Designing a minibinder against a YgiT-type zinc finger protein

The target is a YgiT-type zinc finger domain-containing protein from Paenibacillus.

Target sequence: MEKRCPCGDVMPMKLRTVIYSGKVEIDNVPIYTCPSCNRSEVFPVVKPDLTGLIGKLGAKPDKKTYLFNEVNELADLLVEAYQVRKSTDIAVVKPLTEERINMLLDLYTIAKSTGDEVWIAEIEKRLHQLSTMS

Starting binder: VITYREFLRLFSSFRRAGEAGSKYRLEAAPAEIVFNGERVPATKIVLTADDRRLIAYRFRDPRSGRPRFTAELQ

Modelled complex:
Amino acid sequence: MEKRCPCGDVMPMKLRTVIYSGKVEIDNVPIYTCPSCNRSEVFPVVKPDLTGLIGKLGAKPDKKTYLFNEVNELADLLVEAYQVRKSTDIAVVKPLTEERINMLLDLYTIAKSTGDEVWIAEIEKRLHQLSTMS
Amino acid sequence: VITYREFLRLFSSFRRAGEAGSKYRLEAAPAEIVFNGERVPATKIVLTADDRRLIAYRFRDPRSGRPRFTAELQ
Repeated sequence: MEKRCPCGDVMPMKLRTVIYSGKVEIDNVPIYTCPSCNRSEVFPVVKPDLTGLIGKLGAKPDKKTYLFNEVNELADLLVEAYQVRKSTDIAVVKPLTEERINMLLDLYTIAKSTGDEVWIAEIEKRLHQLSTMS
Repeated sequence: VITYREFLRLFSSFRRAGEAGSKYRLEAAPAEIVFNGERVPATKIVLTADDRRLIAYRFRDPRSGRPRFTAELQ
């Protein structure tokens, strides 16, 4: 997946580490970066979840590493796409998204049949995160 | 013990195998496991694809309250 920089170059999307307050590392954040002018932008679709994670850390967090793909299902798909196909192009991501939705729907059926309300809420959240791509 | 993400990878692998032209079956039942010397309630999840089975248990860690998984291939 990619976008165009105002400078005219193409900005590839890469998974990068965000440093917060000099102490916290947040890995696997999807970020557009221009190779020419070094302008960068967090993938807008996932930005609210990143902002939410940072907001929960407070002003003086402990030194710690977080995996952004643990809180955002779309970021996890991008990790898988890069690991398996070395690509985050939409042609690679879209089939993986469809597969992930079907897997989550299977697990949702199980969570409902067993009355696991915590798991039900988690699955609903993850399905919502994926729906922002369609 | 494995993470949610590791569980999804195993689940995906079995799901793909079943869809490739074989039987695929997903079942769940209540269960109990032993975790750090304690009996802990769990959900047993069984994925069957062809002659292979993935058996997983989802449970809540009694100390942290976090969901965790186990997995075994047969």

All structures and outcomes described here are computed predictions, not laboratory measurements.

The first step changes binder arginine 5 to serine and leucine 26 to arginine. Engineered into the starting design, the pair is predicted to tighten binding. In helix 1, Ser5 trades a salt bridge with target Asp76 for hydrogen bonds to target Asn69, Glu70 and Asp76. In strand 1, Arg26 keeps leucine's packing against target Asp106 and Ile110 and adds a salt bridge to the aspartate. Either change could be responsible, and this design becomes the current lead.

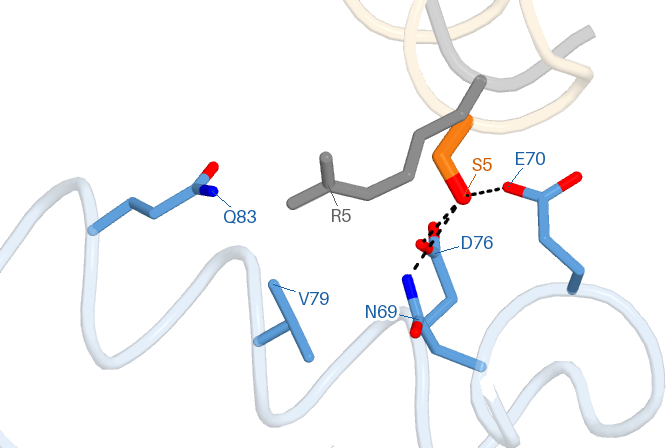
Arginine 5 to serine near target Asn69, Glu70 and Asp76, with the old side chain gray, the new one orange and target residues blue. Each close-up shows one of several predicted models, with close polar atoms joined by dashes; only those that persist from model to model count as bonds in the text.

The predicted affinity conferred by arginine 26 to alanine and isoleucine 45 to glutamine trails that of the current lead. Ala26 cannot reach target Asp106. In strand 2, Ile45 lies against target Ile110 and Trp119, whereas polar Gln45 only grazes the tryptophan. Both losses may matter, and neither change is kept.

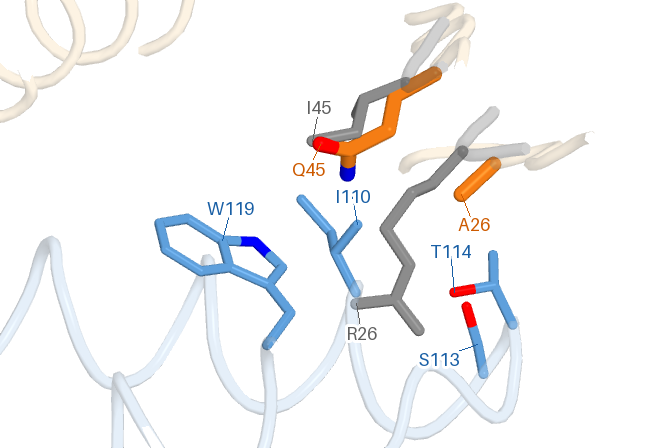
Arginine 26 to alanine and isoleucine 45 to glutamine near target Ile110 and Trp119, with the old binder overlaid on the new pose.

In the threonine 43 to valine variant, modelled recognition of the target is about equal to that of the current lead. This strand 2 residue gives up its hydrogen bond to target Asp116 but rests against target Thr114, Asp116 and Trp119. Packing may offset the missing hydroxyl. Threonine stays.

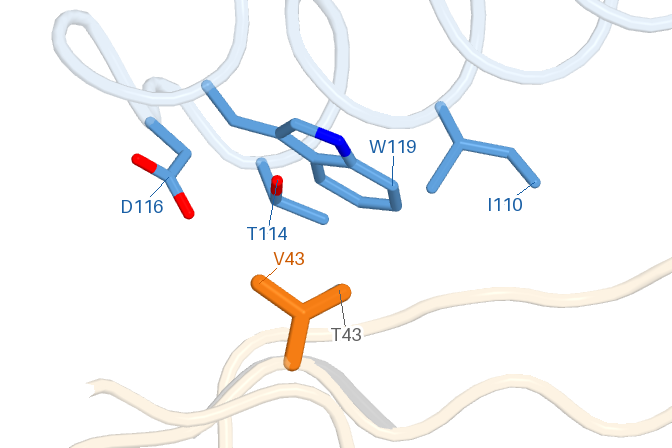
Threonine 43 to valine beside target Thr114, Asp116 and Trp119.

Where serine 5 is changed to asparagine and arginine 26 to phenylalanine, computed affinity falls sharply. Asn5 reduces serine's hydrogen-bond network to a link with the backbone of target Asn69, and binder Thr3 and Tyr4 lose their bonds to target Glu70. Phe26 preserves packing but cannot form a salt bridge. The lost polar contacts probably explain the fall, and the pair is dropped.

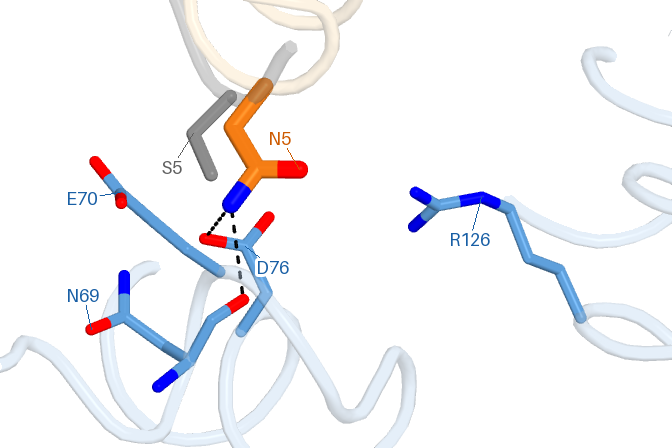
Serine 5 to asparagine near target Asn69, Glu70 and Asp76.

When serine 12 to glutamine is introduced, the predicted complex is tighter. In helix 1, Ser12 touches only target Met103. Gln12 keeps that contact and hydrogen-bonds to target Glu80 and Glu99, its greater length apparently bringing the amide within reach of both acids. This variant becomes the current lead.

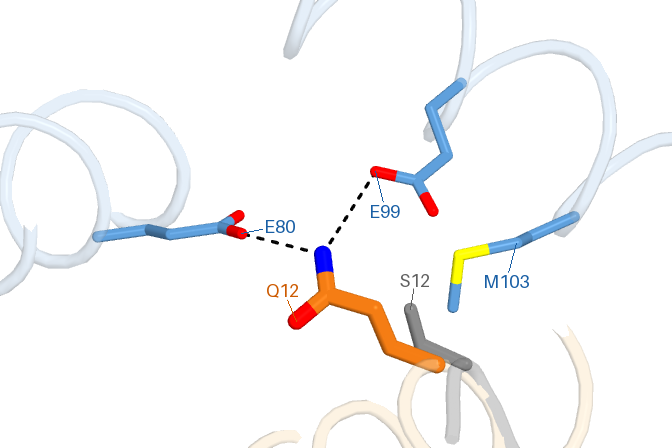
Serine 12 to glutamine with target Glu80, Glu99 and Met103.

With arginine 26 to isoleucine, the binder's modelled hold on the target loosens. Ile26 still meets target Ile110 but loses both the packing and the salt bridge with target Asp106. A short, branched side chain seems unable to span the two, so arginine remains.

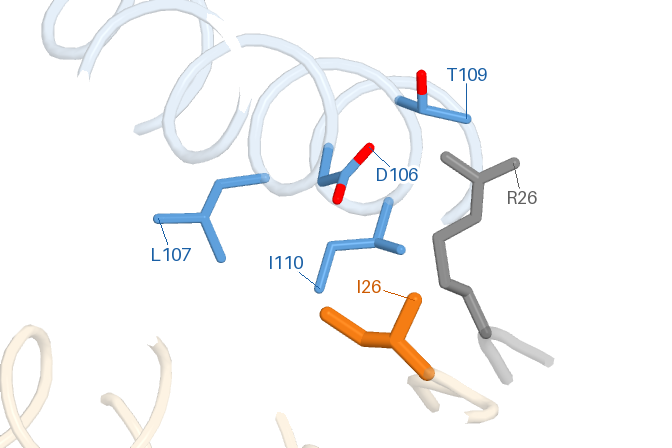
Arginine 26 to isoleucine beside target Asp106 and Ile110.

Engineered into the current lead, phenylalanine 11 to isoleucine and arginine 26 to valine greatly weaken predicted binding. Ile11, in helix 1, retains target Met103 and Leu107, and Val26 retains target Ile110, but both lose contact with target Asp106. Binder Gln12 also parts from target Glu99. Shortening both side chains likely leaves the aspartate poorly covered, and the pair is discarded.

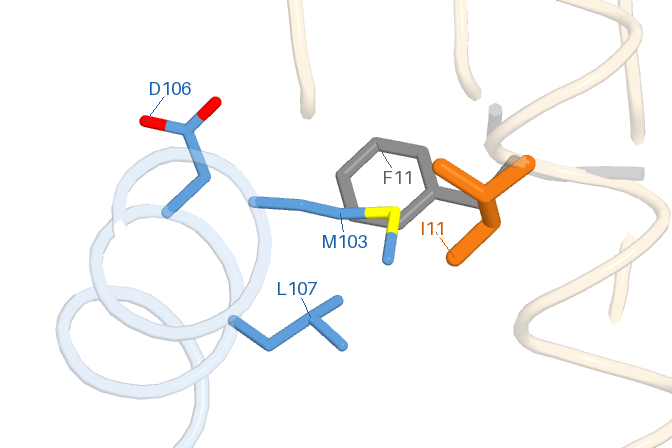
Phenylalanine 11 to isoleucine with target Met103, Asp106 and Leu107.

The expected affinity conferred by arginine 15 to methionine and isoleucine 45 to alanine is below that of the current lead. In helix 1, Arg15 lies along target Asn102 and Met103 and pairs with target Asp106, while Met15 merely brushes the aspartate. Ala45 keeps target Ile110 but loses target Trp119. The two effects cannot be separated, and neither change is retained.

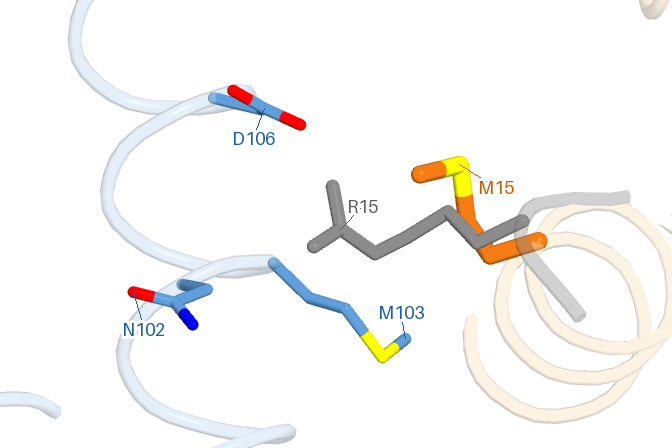
Arginine 15 to methionine near target Asn102, Met103 and Asp106.

In the phenylalanine 11 to tyrosine variant, predicted recognition roughly matches that of the current lead. The ring keeps its contacts and reaches target Ile110, and its hydroxyl bonds to target Asp106. Binder Gln12 and Tyr24 lose hydrogen bonds, however, perhaps cancelling the gain. Phenylalanine stays.

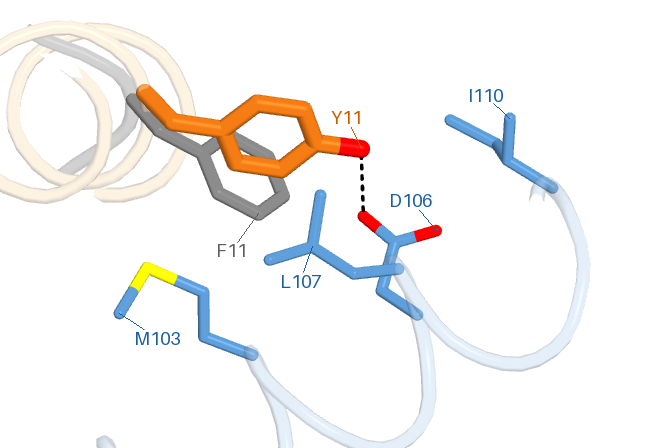
Phenylalanine 11 to tyrosine among target Met103, Asp106, Leu107 and Ile110.

Where lysine 44 is changed to phenylalanine and arginine 66 to glutamate, predicted affinity climbs. Position 44, in strand 2, has no lasting target contact before or after, and position 66, in strand 4, only shifts from grazing target Tyr66 to grazing target Lys64. Elsewhere, binder Ala28 and Pro30 settle against target Ile110 and Thr114, but the changed residues' own contacts do not explain the gain. Both changes enter the current lead.

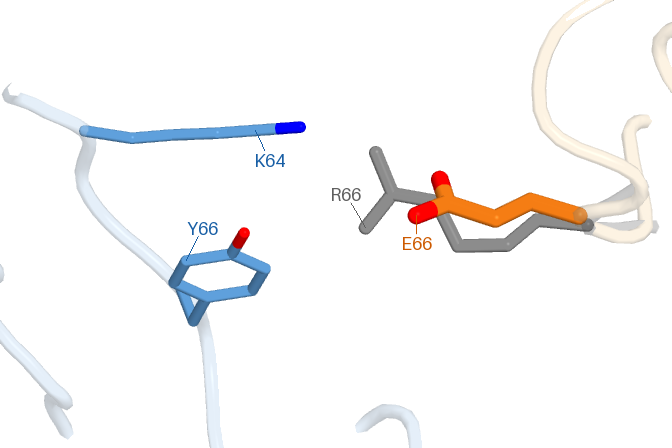
Arginine 66 to glutamate near target Lys64 and Tyr66.

When threonine 3 to lysine and arginine 26 to methionine are introduced, the modelled complex is about as tight as before. Lys3, in the opening loop, touches target Glu70 without threonine's hydrogen bond. Met26 lacks the salt bridge yet covers target Asp106, Thr109 and Ile110, suggesting that a long, flexible chain can serve here without a charge. The current lead stands.

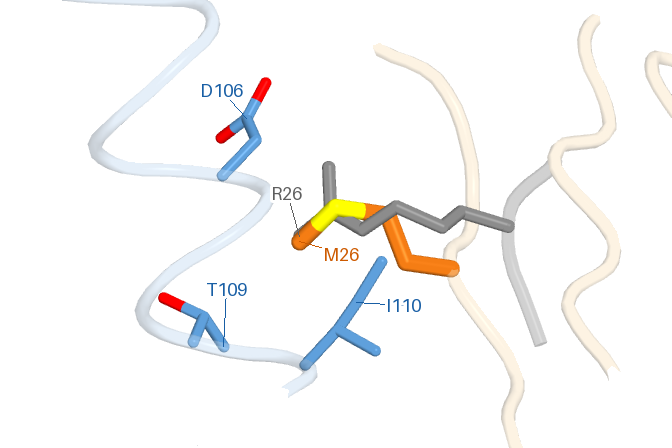
Arginine 26 to methionine with target Asp106, Thr109 and Ile110.

With arginine 58 to proline, the binder's predicted hold loosens greatly. Pro58 still touches target Trp119 but loses the salt bridge to target Asp116. Proline also lacks a backbone amide hydrogen and restricts the chain, so it may distort strand 3. The change is not kept.

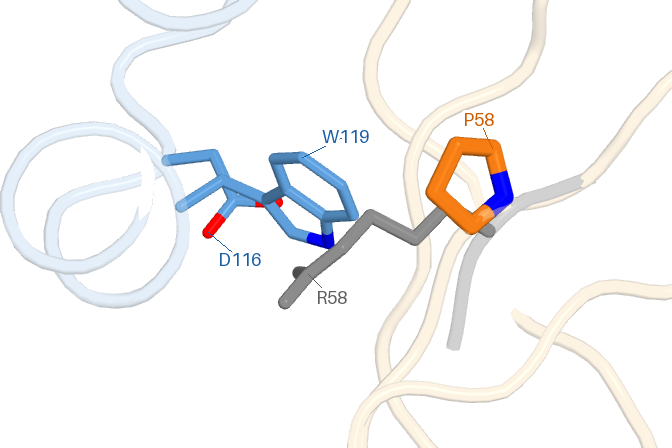
Arginine 58 to proline beside target Asp116 and Trp119.

Built into the current lead, arginine 15 to leucine and arginine 26 to lysine roughly preserve predicted binding. Leu15 keeps only target Met103, while Lys26 reproduces arginine's packing and salt bridge with target Asp106. Binder Tyr24 gains a hydrogen bond to that aspartate, possibly making up for the lost Arg15 bridge. The pair is set aside.

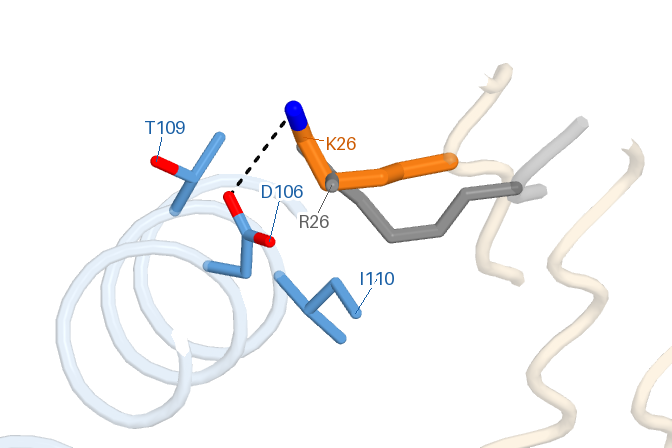
Arginine 26 to lysine near target Asp106, Thr109 and Ile110.

The computed affinity conferred by glutamine 12 to arginine about equals that of the current lead. Arg12 replaces glutamine's hydrogen bonds with a salt bridge to target Glu80, but sits near target Arg100, where repulsion may offset some of the benefit. Glutamine remains.

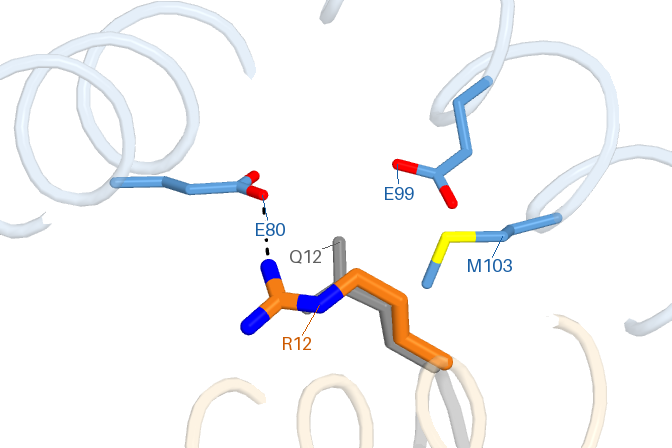
Glutamine 12 to arginine with target Glu80, Glu99 and Met103.

In the arginine 58 to histidine variant, modelled recognition is essentially unchanged. Like proline, histidine keeps target Trp119 and loses the bridge to target Asp116, while binder Arg60 pairs with target Glu122. This step suggests that proline's penalty comes from its backbone rather than the missing charge. Arginine is retained.

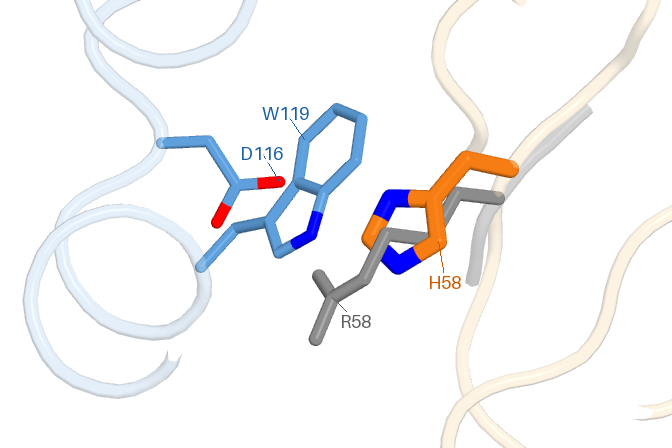
Arginine 58 to histidine beside target Asp116 and Trp119.

When leucine 8 to isoleucine and glutamine 12 to arginine are introduced together, the predicted complex is about as tight as that of the current lead. In helix 1, Ile8 sits against target Arg100 and Met103 just as leucine does, and Arg12 again pairs with target Glu80. Either aliphatic shape appears to fit, and neither change is adopted.

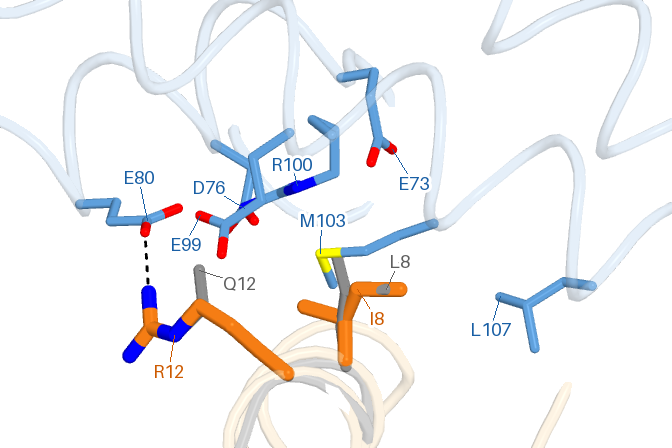
Leucine 8 to isoleucine and glutamine 12 to arginine near target Glu80, Glu99, Arg100 and Met103.

With threonine 3 to serine, the binder's expected hold is much the same. Ser3 loses the packing against target Glu70 but keeps the hydrogen bond, so threonine's methyl group seems dispensable. The current lead stays as it is.

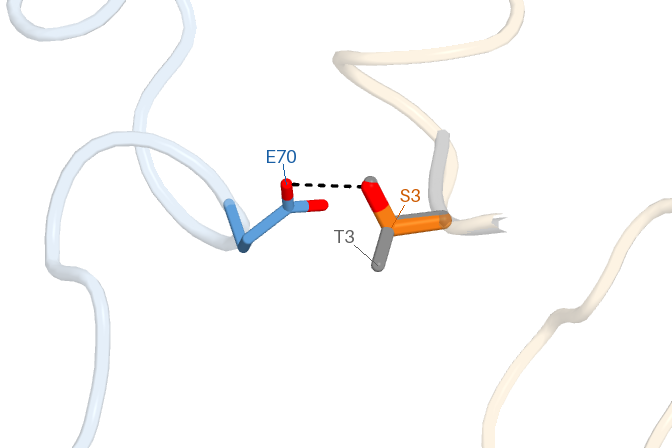
Threonine 3 to serine beside target Glu70.

Engineered into the current lead, leucine 8 to aspartate and arginine 16 to tyrosine sharply loosen predicted binding. Asp8 gains a salt bridge to target Arg126, but leaves target Arg100 and places a charge against nonpolar target Met103. Further along helix 1, Tyr16 trades salt bridges with target Glu80 and Glu99 for packing and a hydrogen bond with the latter. Binder Thr3 also loses target Glu70. Either change could be costly, and both are dropped.

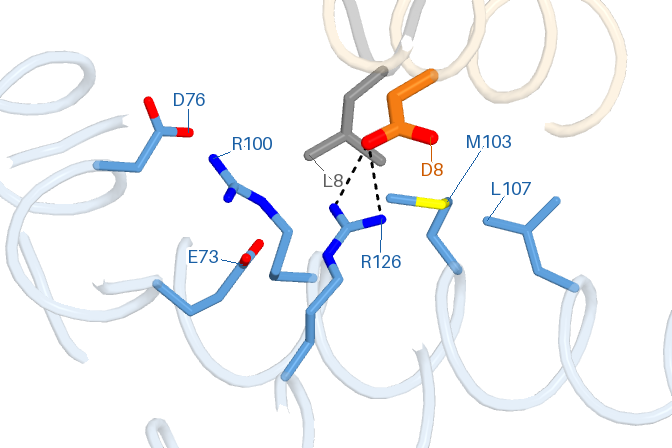
Leucine 8 to aspartate among target Arg100, Met103 and Arg126.

The best design overall carries Ser5, Gln12, Arg26, Phe44 and Glu66. It is predicted to bind far better than the starting design, with a confidently modelled interface.

Final binder: VITYSEFLRLFQSFRRAGEAGSKYRREAAPAEIVFNGERVPATFIVLTADDRRLIAYRFRDPRSGEPRFTAELQ

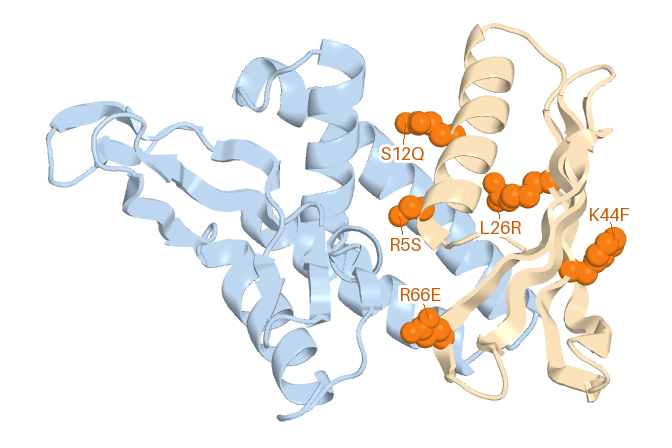
The final complex, with the target pale blue, the binder pale orange and side chains that differ from the start as orange spheres.

The predictions favor a binder that covers this target's nonpolar residues and offers hydrogen-bond donors or positive charges to the surrounding acids. An aliphatic residue at binder position 8 and an aromatic one at 11 cover target Met103 and Leu107, while binder Ile45 spans target Ile110 and Trp119. Around them, binder Ser5 engages target Glu70 and Asp76, and binder Arg16, with glutamine or arginine at 12, meets target Glu80 and Glu99. Binder position 26 suits a long, flexible chain reaching target Asp106, with arginine, lysine and methionine all accommodated. Binder Phe44 and Glu66 are favored as a pair, for unclear reasons.

The predictions disfavor isoleucine at binder position 26 and proline at 58. On the weaker evidence of paired changes, they also argue against small or aromatic residues at 26, small or polar ones at 45, asparagine at 5, aspartate at 8, isoleucine at 11 and tyrosine at 16.